Client: What surface of the target does this binder cover?

Consultant: The target is listed as 2-keto-3-deoxygluconate permease from Streptococcus, possibly just one domain of it. The 72-residue minibinder covers the start of a helix, nearby strands and several loops. All structures and binding effects here are computed, not measured.

Client: The target sequence is: MTSSKINTYHISPTEDYPQFLIELIQSIEWKAGPHLAQRVKDNNLASYDEIIVLTTLDDQLIGFGAYLETDILDKTDYPFGPFVSTIYVTPKYRGQGISYQLINNILHVARKNKCEQLYVVTEHTGLYEKTGFIFQRFVTDIFNRKMRLLKKDL

The starting binder is: LPQDKIVKYGKKLTPAQAKKAAEKAKEFRDPKEVDALADFVYELSGGKLTKAEAKELAEALFLYEVFKNKDQ

Computed backbone of the complex, before any changes:
């Protein structure tokens, strides 16, 4: 699937958005989808939080990703943000660079919001580094797991 | 912290009870179902947890299932 044959949608607490996008996010097999969808429905997002949703031209889900003030870190211990979070790609579209398209869309949102520093918390190596995120240190998440903290200056 | 609650309330249960609670949490998908998980945990505990404690444990177990895989 190429970017030239897809729709790009934005979900924000301050703007109208098509309601079917919530159903797409809610329907995925990964439980973070229903959890994120419920946060949107409950108005439990920061004012600048934003979700990017990529669909086929007939609006089947390709993937989504979020620009969030908070992630799986205790804000008392780690009082920084925002984050790239909740990156999901529908299994049949994996391995086609969709994660990079989502991350690039989130970088555009971050720049639009005049974000100076964007973070990610992850166990993986390689994906975020290829888009310019740089390893900072190990951190402890809200499940007491050792995670990698990466940052991109914008 | 969710992990603190898992450890704290998990210690009040037998290993078999704790395992059943964790396995049951995997069956739930919708955040609105957390109260059903809490009811299951409460009954499973056989009086070792109050309803409030069972709800806190259920919420922590559910949240762990949501985020145990941080990437797709």
């Amino acid at each position: 699937m190429t970017s030239s044959k897809i729709n790009t949608y934005h979900i924000s607490p301050t703007e109208d958005y098509p309601q079917f996008l919530i159903e797409l996010i809610q329907s995925i097999e990964w439980k973070a989808g229903p959890h994120l969808a419920q946060r949107v429905k409950d108005n439990n997002l920061a004012s600048y939080d934003e979700i990017i949703v990529l669909t086929t031209l007939d609006d089947q889900l390709i993937g989504f990703g979020a620009y969030l003030e908070t992630d799986i870190l205790d804000k008392t211990d780690y009082p920084f943000g925002p984050f790239v979070s909740t990156i999901y790609v529908t299994p049949k579209y994996r391995g086609q660079g969709i994660s990079y398209q989502l991350i690039n869309n989130i970088l555009h949102v971050a720049r639009k919001n005049k974000c100076e520093q964007l973070y990610v918390v992850t166990e993986h190596t390689g994906l975020y580094e290829k888009t310019g995120f740089i390893f900072q240190r190990f951190v402890t998440d809200i499940f007491n797991r050792k995670m990698r903290l990466l940052k991109k200056d914008l | 912290l969710p992990q603190d609650k898992i450890v704290k309330y998990g210690k009040k249960l037998t290993p078999a009870q704790a395992k059943k609670a964790a396995e049951k949490a995997k069956e739930f998908r919708d955040p609105k179902e957390v109260d059903a998980l809490a009811d299951f945990v409460y009954e499973l505990s056989g009086g070792k947890l109050t309803k409030a404690e069972a709800k806190e444990l259920a919420e922590a177990l559910f949240l762990y299932e949501v985020f145990k895989n941080k990437d797709q």

I'll call the best design so far the parent. The first trial changes binder Asp71, which touches target His124 and hydrogen-bonds to Tyr128, to Glu. Does it lose or gain affinity?

Consultant: It gains predicted affinity and becomes the parent. Glu71 hydrogen-bonds to target Thr122 as well as Tyr128, probably thanks to its longer reach. Binder Gln72 adds a backbone bond to target Val89, while binder Asn69 loses its bond to target Trp30.

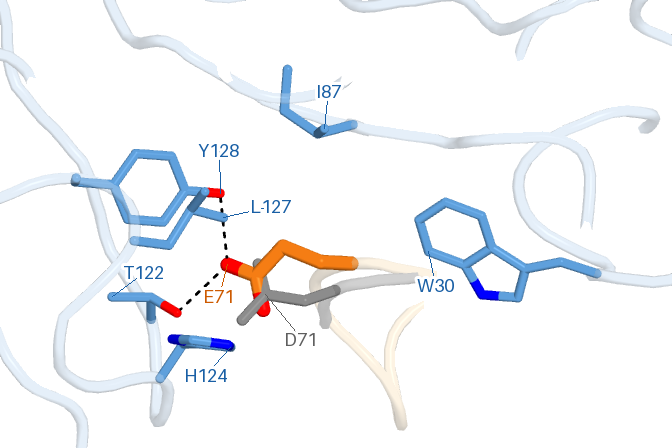
Binder Asp71 (gray) to Glu (orange), with target Thr122, His124 and Tyr128 (blue). These views use one predicted model apiece and draw its polar contacts as dashes; the text goes by what most predictions agree on, which may be fewer bonds.

Client: Binder Phe67 contacts target His35, Ile72 and Phe143, and binder Lys70 forms a salt bridge with target Asp71. Is binding enhanced by Phe67 to Leu with Lys70 to Tyr?

Consultant: No, predicted binding is greatly diminished, and the binder cannot be placed reliably. Losing the aromatic ring, the charge pair or both could be responsible.

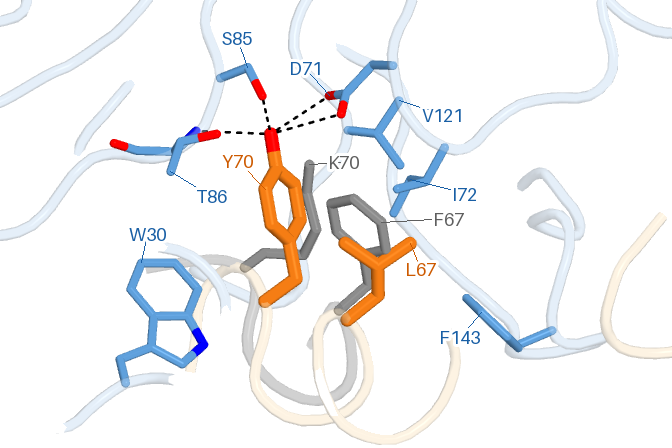
Lys70 to Tyr and Phe67 to Leu, with target Asp71, Ile72 and Phe143.

Client: What is expected of Arg29 to His with Gln72 to Met? The arginine touches target Ile28 and Pro34; the glutamine lies against target Trp30 and Tyr88.

Consultant: Probably improved binding, and both substitutions carry forward. His29 keeps those contacts and adds target Glu29 and Lys31. Met72 keeps its aromatic neighbours, and its backbone bonds to target Arg94. This trial alone cannot divide the credit.

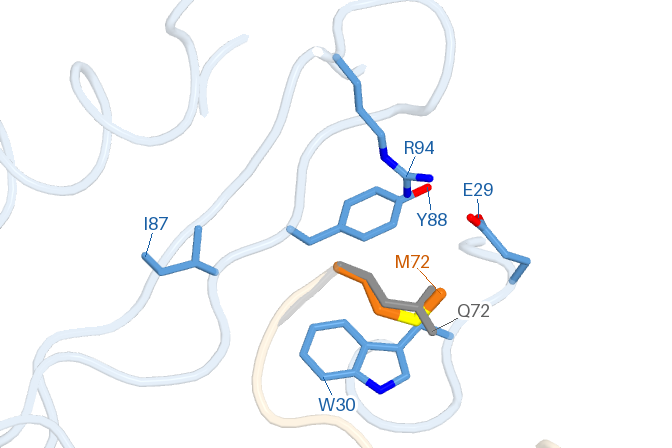
Gln72 to Met, with target Trp30, Tyr88 and Arg94.

Client: Binder Pro2 rests on target Ile142 and Phe143, while Lys70, besides its salt bridge, touches target Ile72, Thr122 and Met147. Does Pro2 to Leu with Lys70 to Ala lose or gain affinity?

Consultant: It loses heavily in the prediction, with no dependable bound arrangement. Alanine lacks lysine's charge and reach, a plausible cause, though Leu2 may contribute.

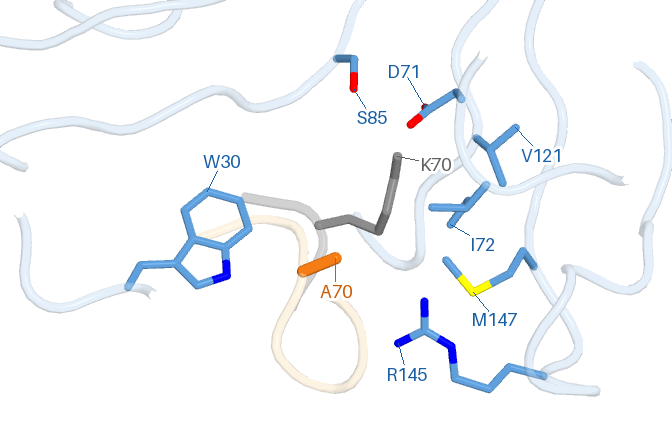
Lys70 to Ala, with target Asp71, Ile72 and Met147.

Client: Is binding enhanced by changing binder Met72, beside target Trp30 and Tyr88, to Glu?

Consultant: No, it is predicted to diminish. Glu72 makes the same contacts, but binder Glu65 and Asn69 lose touch with target Lys31 and Trp30, respectively. Partly shielding a charge from water against aromatic rings may be costly.

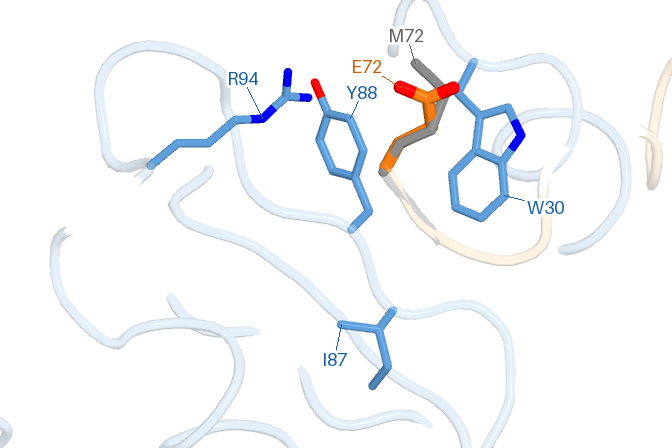
Met72 to Glu, with target Trp30, Tyr88 and Arg94.

Client: What should I expect from Val66 to Ala with Met72 to Gln? The valine nestles against target Lys31, Ala32 and His35, the methionine against that aromatic pair.

Consultant: Probably much weaker binding. Ala66 no longer reaches target Ala32, and Gln72 lacks the backbone bond to target Arg94. Looser packing against the target helix may matter, but the substitutions are confounded here.

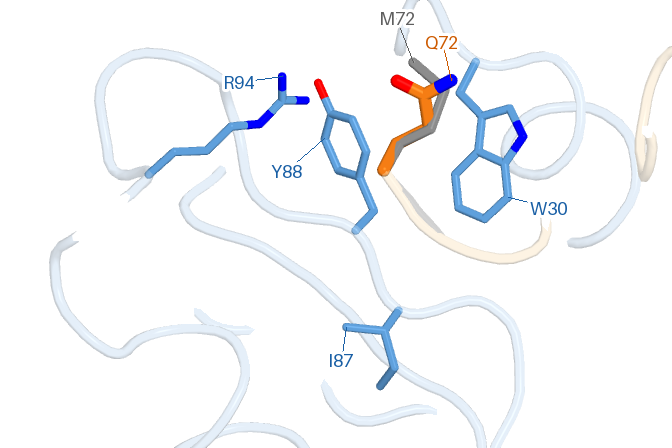
Met72 to Gln, with target Trp30, Tyr88 and Arg94.

Client: Does affinity fall or rise with Pro2 to Thr and Lys70 to Tyr? The proline meets target Ile142 and Phe143; the lysine pairs with target Asp71.

Consultant: Predicted affinity falls steeply, leaving no trustworthy placement. Every variant lacking the lysine has fared badly so far, which points toward the salt bridge, although each carries another substitution.

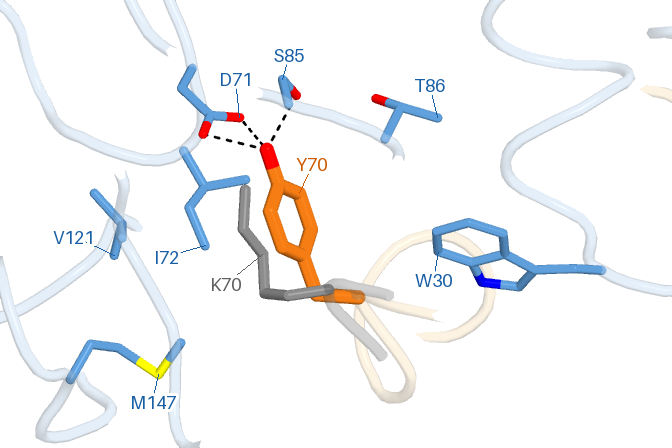
Lys70 to Tyr, with target Asp71, Ile72 and Met147.

Client: Is binding enhanced by Met72 to Gln alone, at the position touching target Trp30, Tyr88 and Arg94?

Consultant: No, modelled binding is essentially unaltered, so the parent keeps Met72. Gln72 loses the Arg94 bond but retains the aromatic contacts and backbone pairing with target Ile87 and Val89. This suggests that binder His29 drives the gain in the third trial, and Ala66 the loss in the sixth.

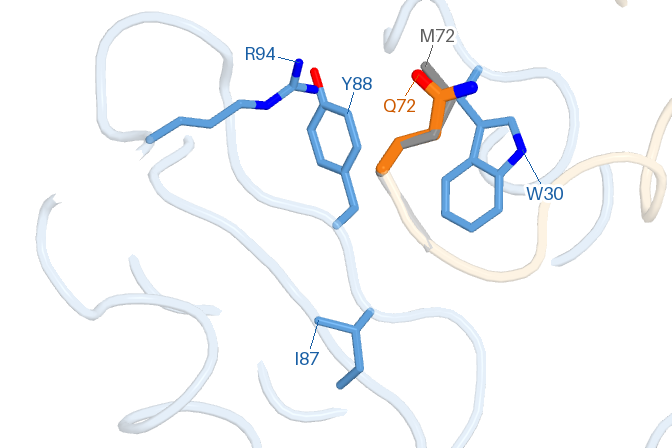
Met72 to Gln, with target Trp30, Ile87 and Tyr88.

Client: Binder Leu1 touches target Asp74 and Ile142, and binder Pro31 sits against target Pro34, His35 and Gln38. What is expected of Leu1 to Met with Pro31 to Thr?

Consultant: Probably greatly diminished binding, with no clear docking position. Proline may both fit the target helix and steady the start of its own, but its role isn't isolated.

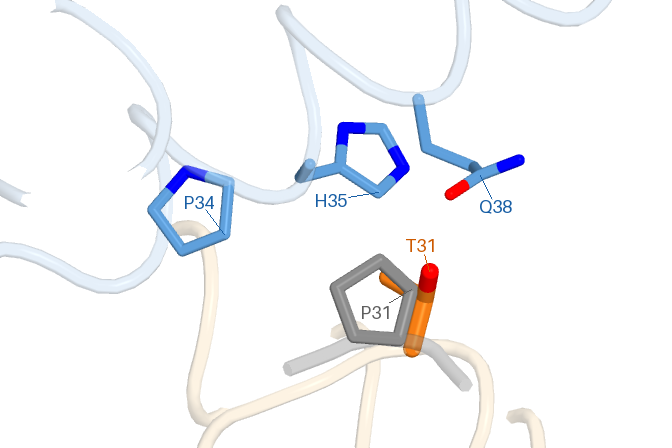
Pro31 to Thr, with target Pro34, His35 and Gln38.

Client: Binder Leu63 spans target His35 and Phe143. Does Leu63 to Met lose or gain affinity?

Consultant: It loses a great deal of predicted affinity. Met63 keeps Phe143 but gives up His35. Both side chains are hydrophobic, so leucine's branched shape is probably what suits this gap.

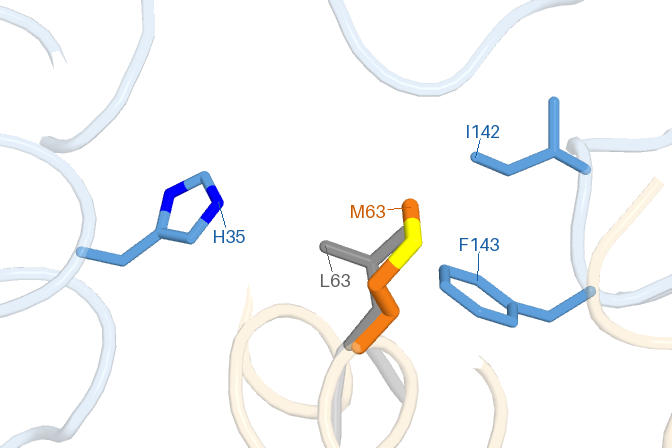
Leu63 to Met, with target His35, Ile142 and Phe143.

Client: Is binding enhanced by Leu1 to Ser with Gln3 to Ala? The leucine contacts target Asp74 and Ile142, the glutamine target Phe143 and Asn144.

Consultant: Yes, computed binding is enhanced, making this the parent. The smaller residues keep Ile142 and Phe143 while releasing Asp74 and Asn144, and binder Glu71 now touches target Ile87 and His124. Less bulk may let the binder settle better, though neither substitution can be credited alone.

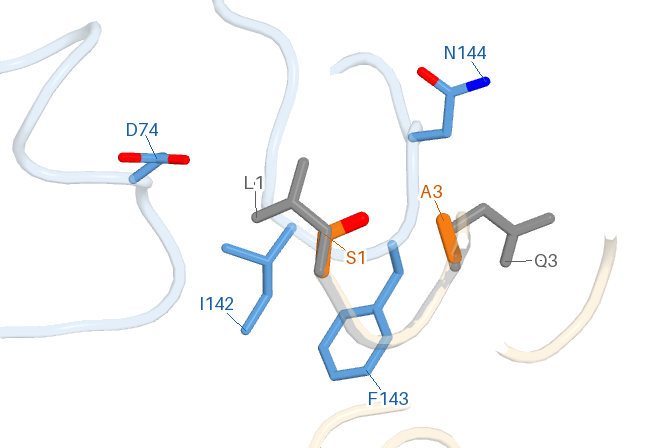
Gln3 to Ala and Leu1 to Ser, with target Asp74, Ile142, Phe143 and Asn144.

Client: What is the expected outcome of Ala25 to Leu with Leu63 to Phe? The alanine only grazes target Lys31; the leucine bridges target His35 and Phe143.

Consultant: Probably far weaker binding, and no reliable complex emerges. Both substitutions add bulk, so crowding at the interface or within the binder is possible.

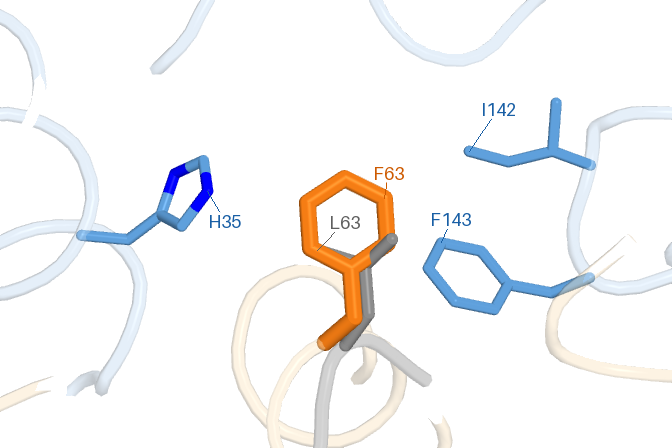
Leu63 to Phe, with target His35, Ile142 and Phe143.

Client: Binder Ser1 touches target Ile142, and Lys70 engages target Asp71, Ile72, Val121, Thr122 and Met147. Does Ser1 to Asn with Lys70 to Ala lose or gain affinity?

Consultant: A large loss is predicted. Asn1 still meets Ile142, but Ala70 retains only Thr122, and binder Glu71 loses packing against target His124 and Tyr128. Emptying the lysine's pocket is the likelier cause.

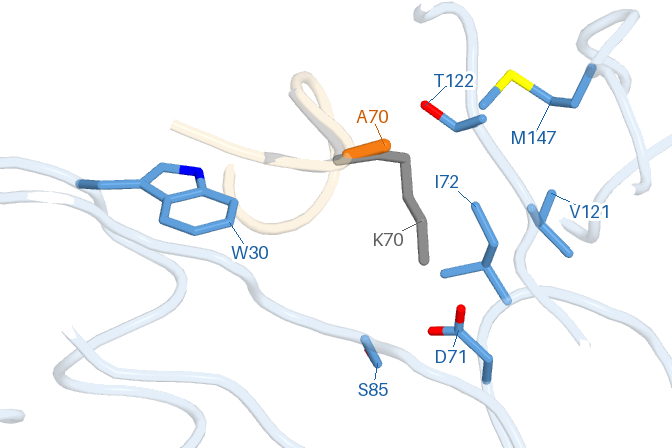
Lys70 to Ala, with target Asp71, Val121, Thr122 and Met147.

Client: Is binding enhanced by Leu63 to Phe with Met72 to Arg? The leucine contacts target His35 and Phe143; the methionine's backbone bonds to target Arg94.

Consultant: No, it is diminished in the prediction. Phe63 trades target His35 for Ile142, and Arg72 brings a positive charge near Arg94 while losing that bond. Either the shifted packing or the repulsion could hurt.

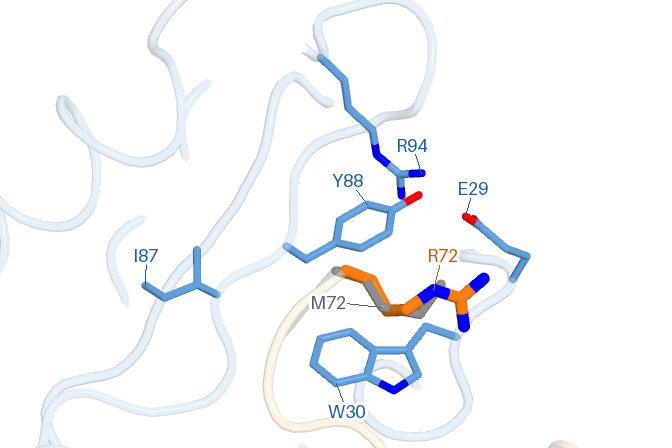
Met72 to Arg, with target Trp30, Tyr88 and Arg94.

Client: What should I expect from Pro2 to Ile with Phe67 to Ile? Both original residues touch target Phe143, and the phenylalanine also reaches target His35 and Ile72.

Consultant: Probably sharply diminished binding, with the binder's position unresolved. Isoleucine may not span the space that the flat ring fills, but the proline substitution could contribute too.

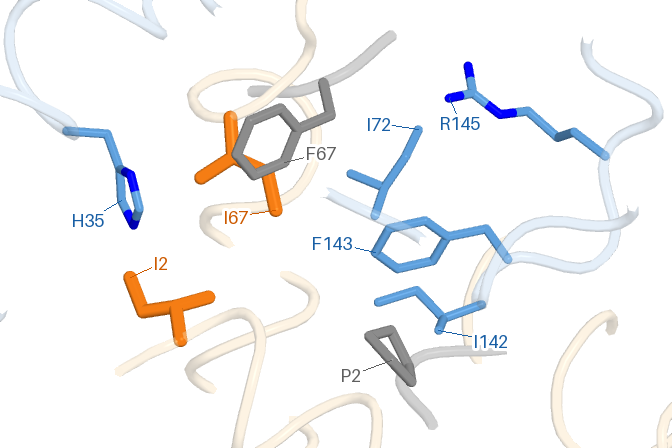
Phe67 to Ile and Pro2 to Ile, with target His35, Ile72 and Phe143.

Client: Does Pro2 to Asn with Met72 to Tyr lose or gain affinity? The proline lies on target Ile142 and Phe143, the methionine on target Trp30 and Tyr88.

Consultant: Neither, by prediction, so the parent stays. Those contacts persist. Asn2 adds a backbone bond to Ile142, while Tyr72 reaches target Glu29 but loses the bond to target Arg94. Both positions seem tolerant, unless opposing effects cancel.

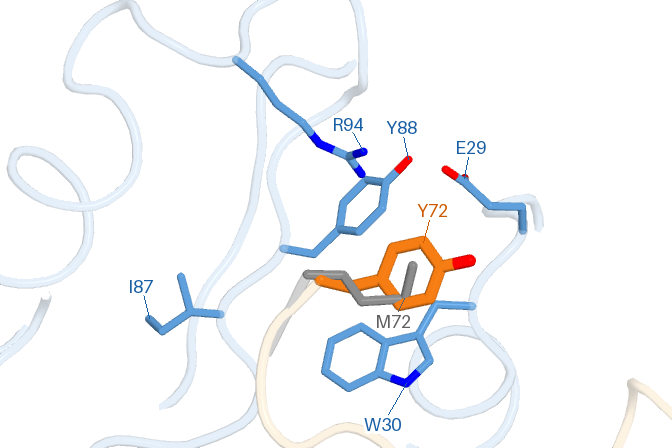
Met72 to Tyr, with target Glu29, Trp30 and Tyr88.

Client: Binder Glu27 just brushes target Lys31, whereas Glu71 hydrogen-bonds to target Thr122 and Tyr128. Is binding enhanced by Glu27 to Gln with Glu71 to Gln?

Consultant: No, modelled binding is much diminished. Gln27 stays peripheral, while Gln71 loses those bonds and touches only target Ile87. The target's hydroxyl groups probably prefer a carboxylate, a stronger hydrogen-bond acceptor than an amide.

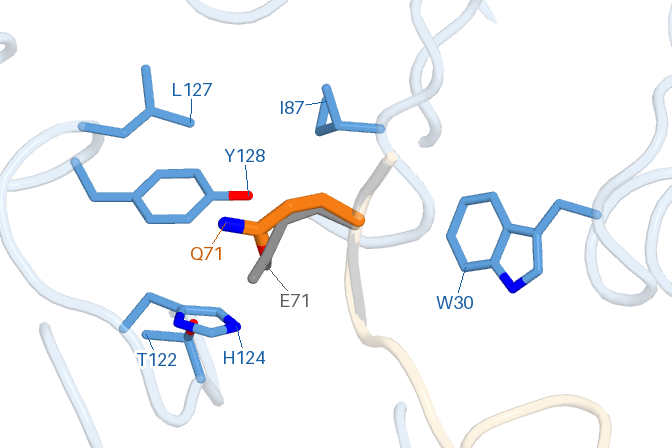
Glu71 to Gln, with target Ile87, Thr122 and Tyr128.

Client: What is expected of Lys26 to Leu with Glu71 to Tyr? The lysine's backbone bonds to target Lys31, and the glutamate sits among target Ile87, Thr122, His124 and Tyr128.

Consultant: Probably much poorer binding, without a credible structure to inspect. Tyrosine may be too bulky and cannot mimic the carboxylate, though Leu26 may share the blame.

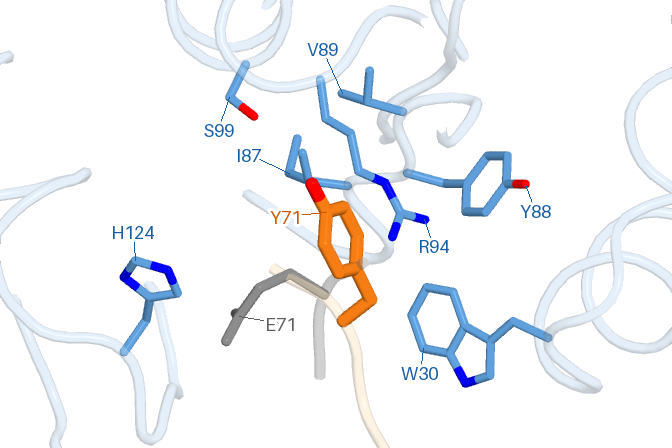
Glu71 to Tyr, with target Ile87, Tyr88 and His124.

Client: Does affinity fall or rise with Glu27 to Tyr and Lys70 to Arg? The glutamate hardly meets target Lys31; the lysine pairs with target Asp71.

Consultant: Predicted affinity is about level, and the parent stays. Tyr27 remains marginal. Arg70 preserves the salt bridge and most of the packing, and hydrogen-bonds to the backbone of target Val121. A long, positive side chain seems to be what counts.

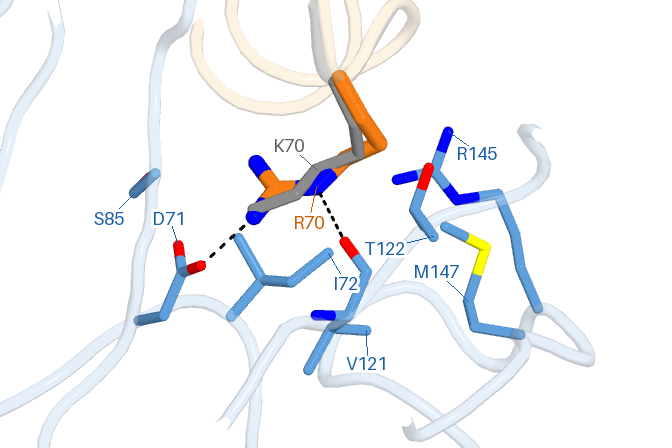
Lys70 to Arg, with target Asp71, Ile72 and Val121.

Client: Which design is best overall?

Consultant: The one combining Leu1 to Ser, Gln3 to Ala, Arg29 to His, Asp71 to Glu and Gln72 to Met. It is predicted to bind far better than the start, with a confidently modelled interface.

Its sequence is: SPADKIVKYGKKLTPAQAKKAAEKAKEFHDPKEVDALADFVYELSGGKLTKAEAKELAEALFLYEVFKNKEM

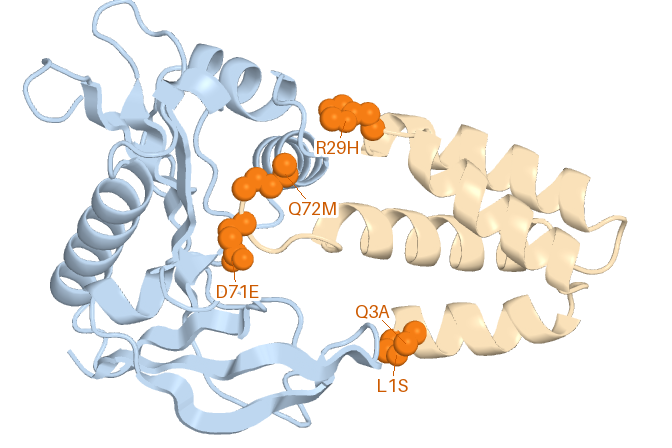
The whole final complex, with the target pale blue, the binder pale orange and the changed side chains as orange spheres.

Client: What does this target want from a binder?

Consultant: In the binder's tail, the predictions favor Lys or Arg at 70 to pair with target Asp71, and Glu at 71 to reach target Thr122 and Tyr128. Position 72 pairs its backbone with target Ile87 and Val89 and accepts uncharged Met, Gln or Tyr.

Around target His35, they favor closely fitted hydrophobic binder residues: Leu63, Val66 and, less certainly, Phe67 and Pro31. Binder His29 appears to suit target Glu29, Lys31 and Pro34, while small residues at binder positions 1 and 3 do well together beside target Ileu142 and Phe143.

They argue against removing the charge at binder position 70 or 71, adding one at 72, shrinking Val66 or reshaping Leu63, where even methionine fares badly.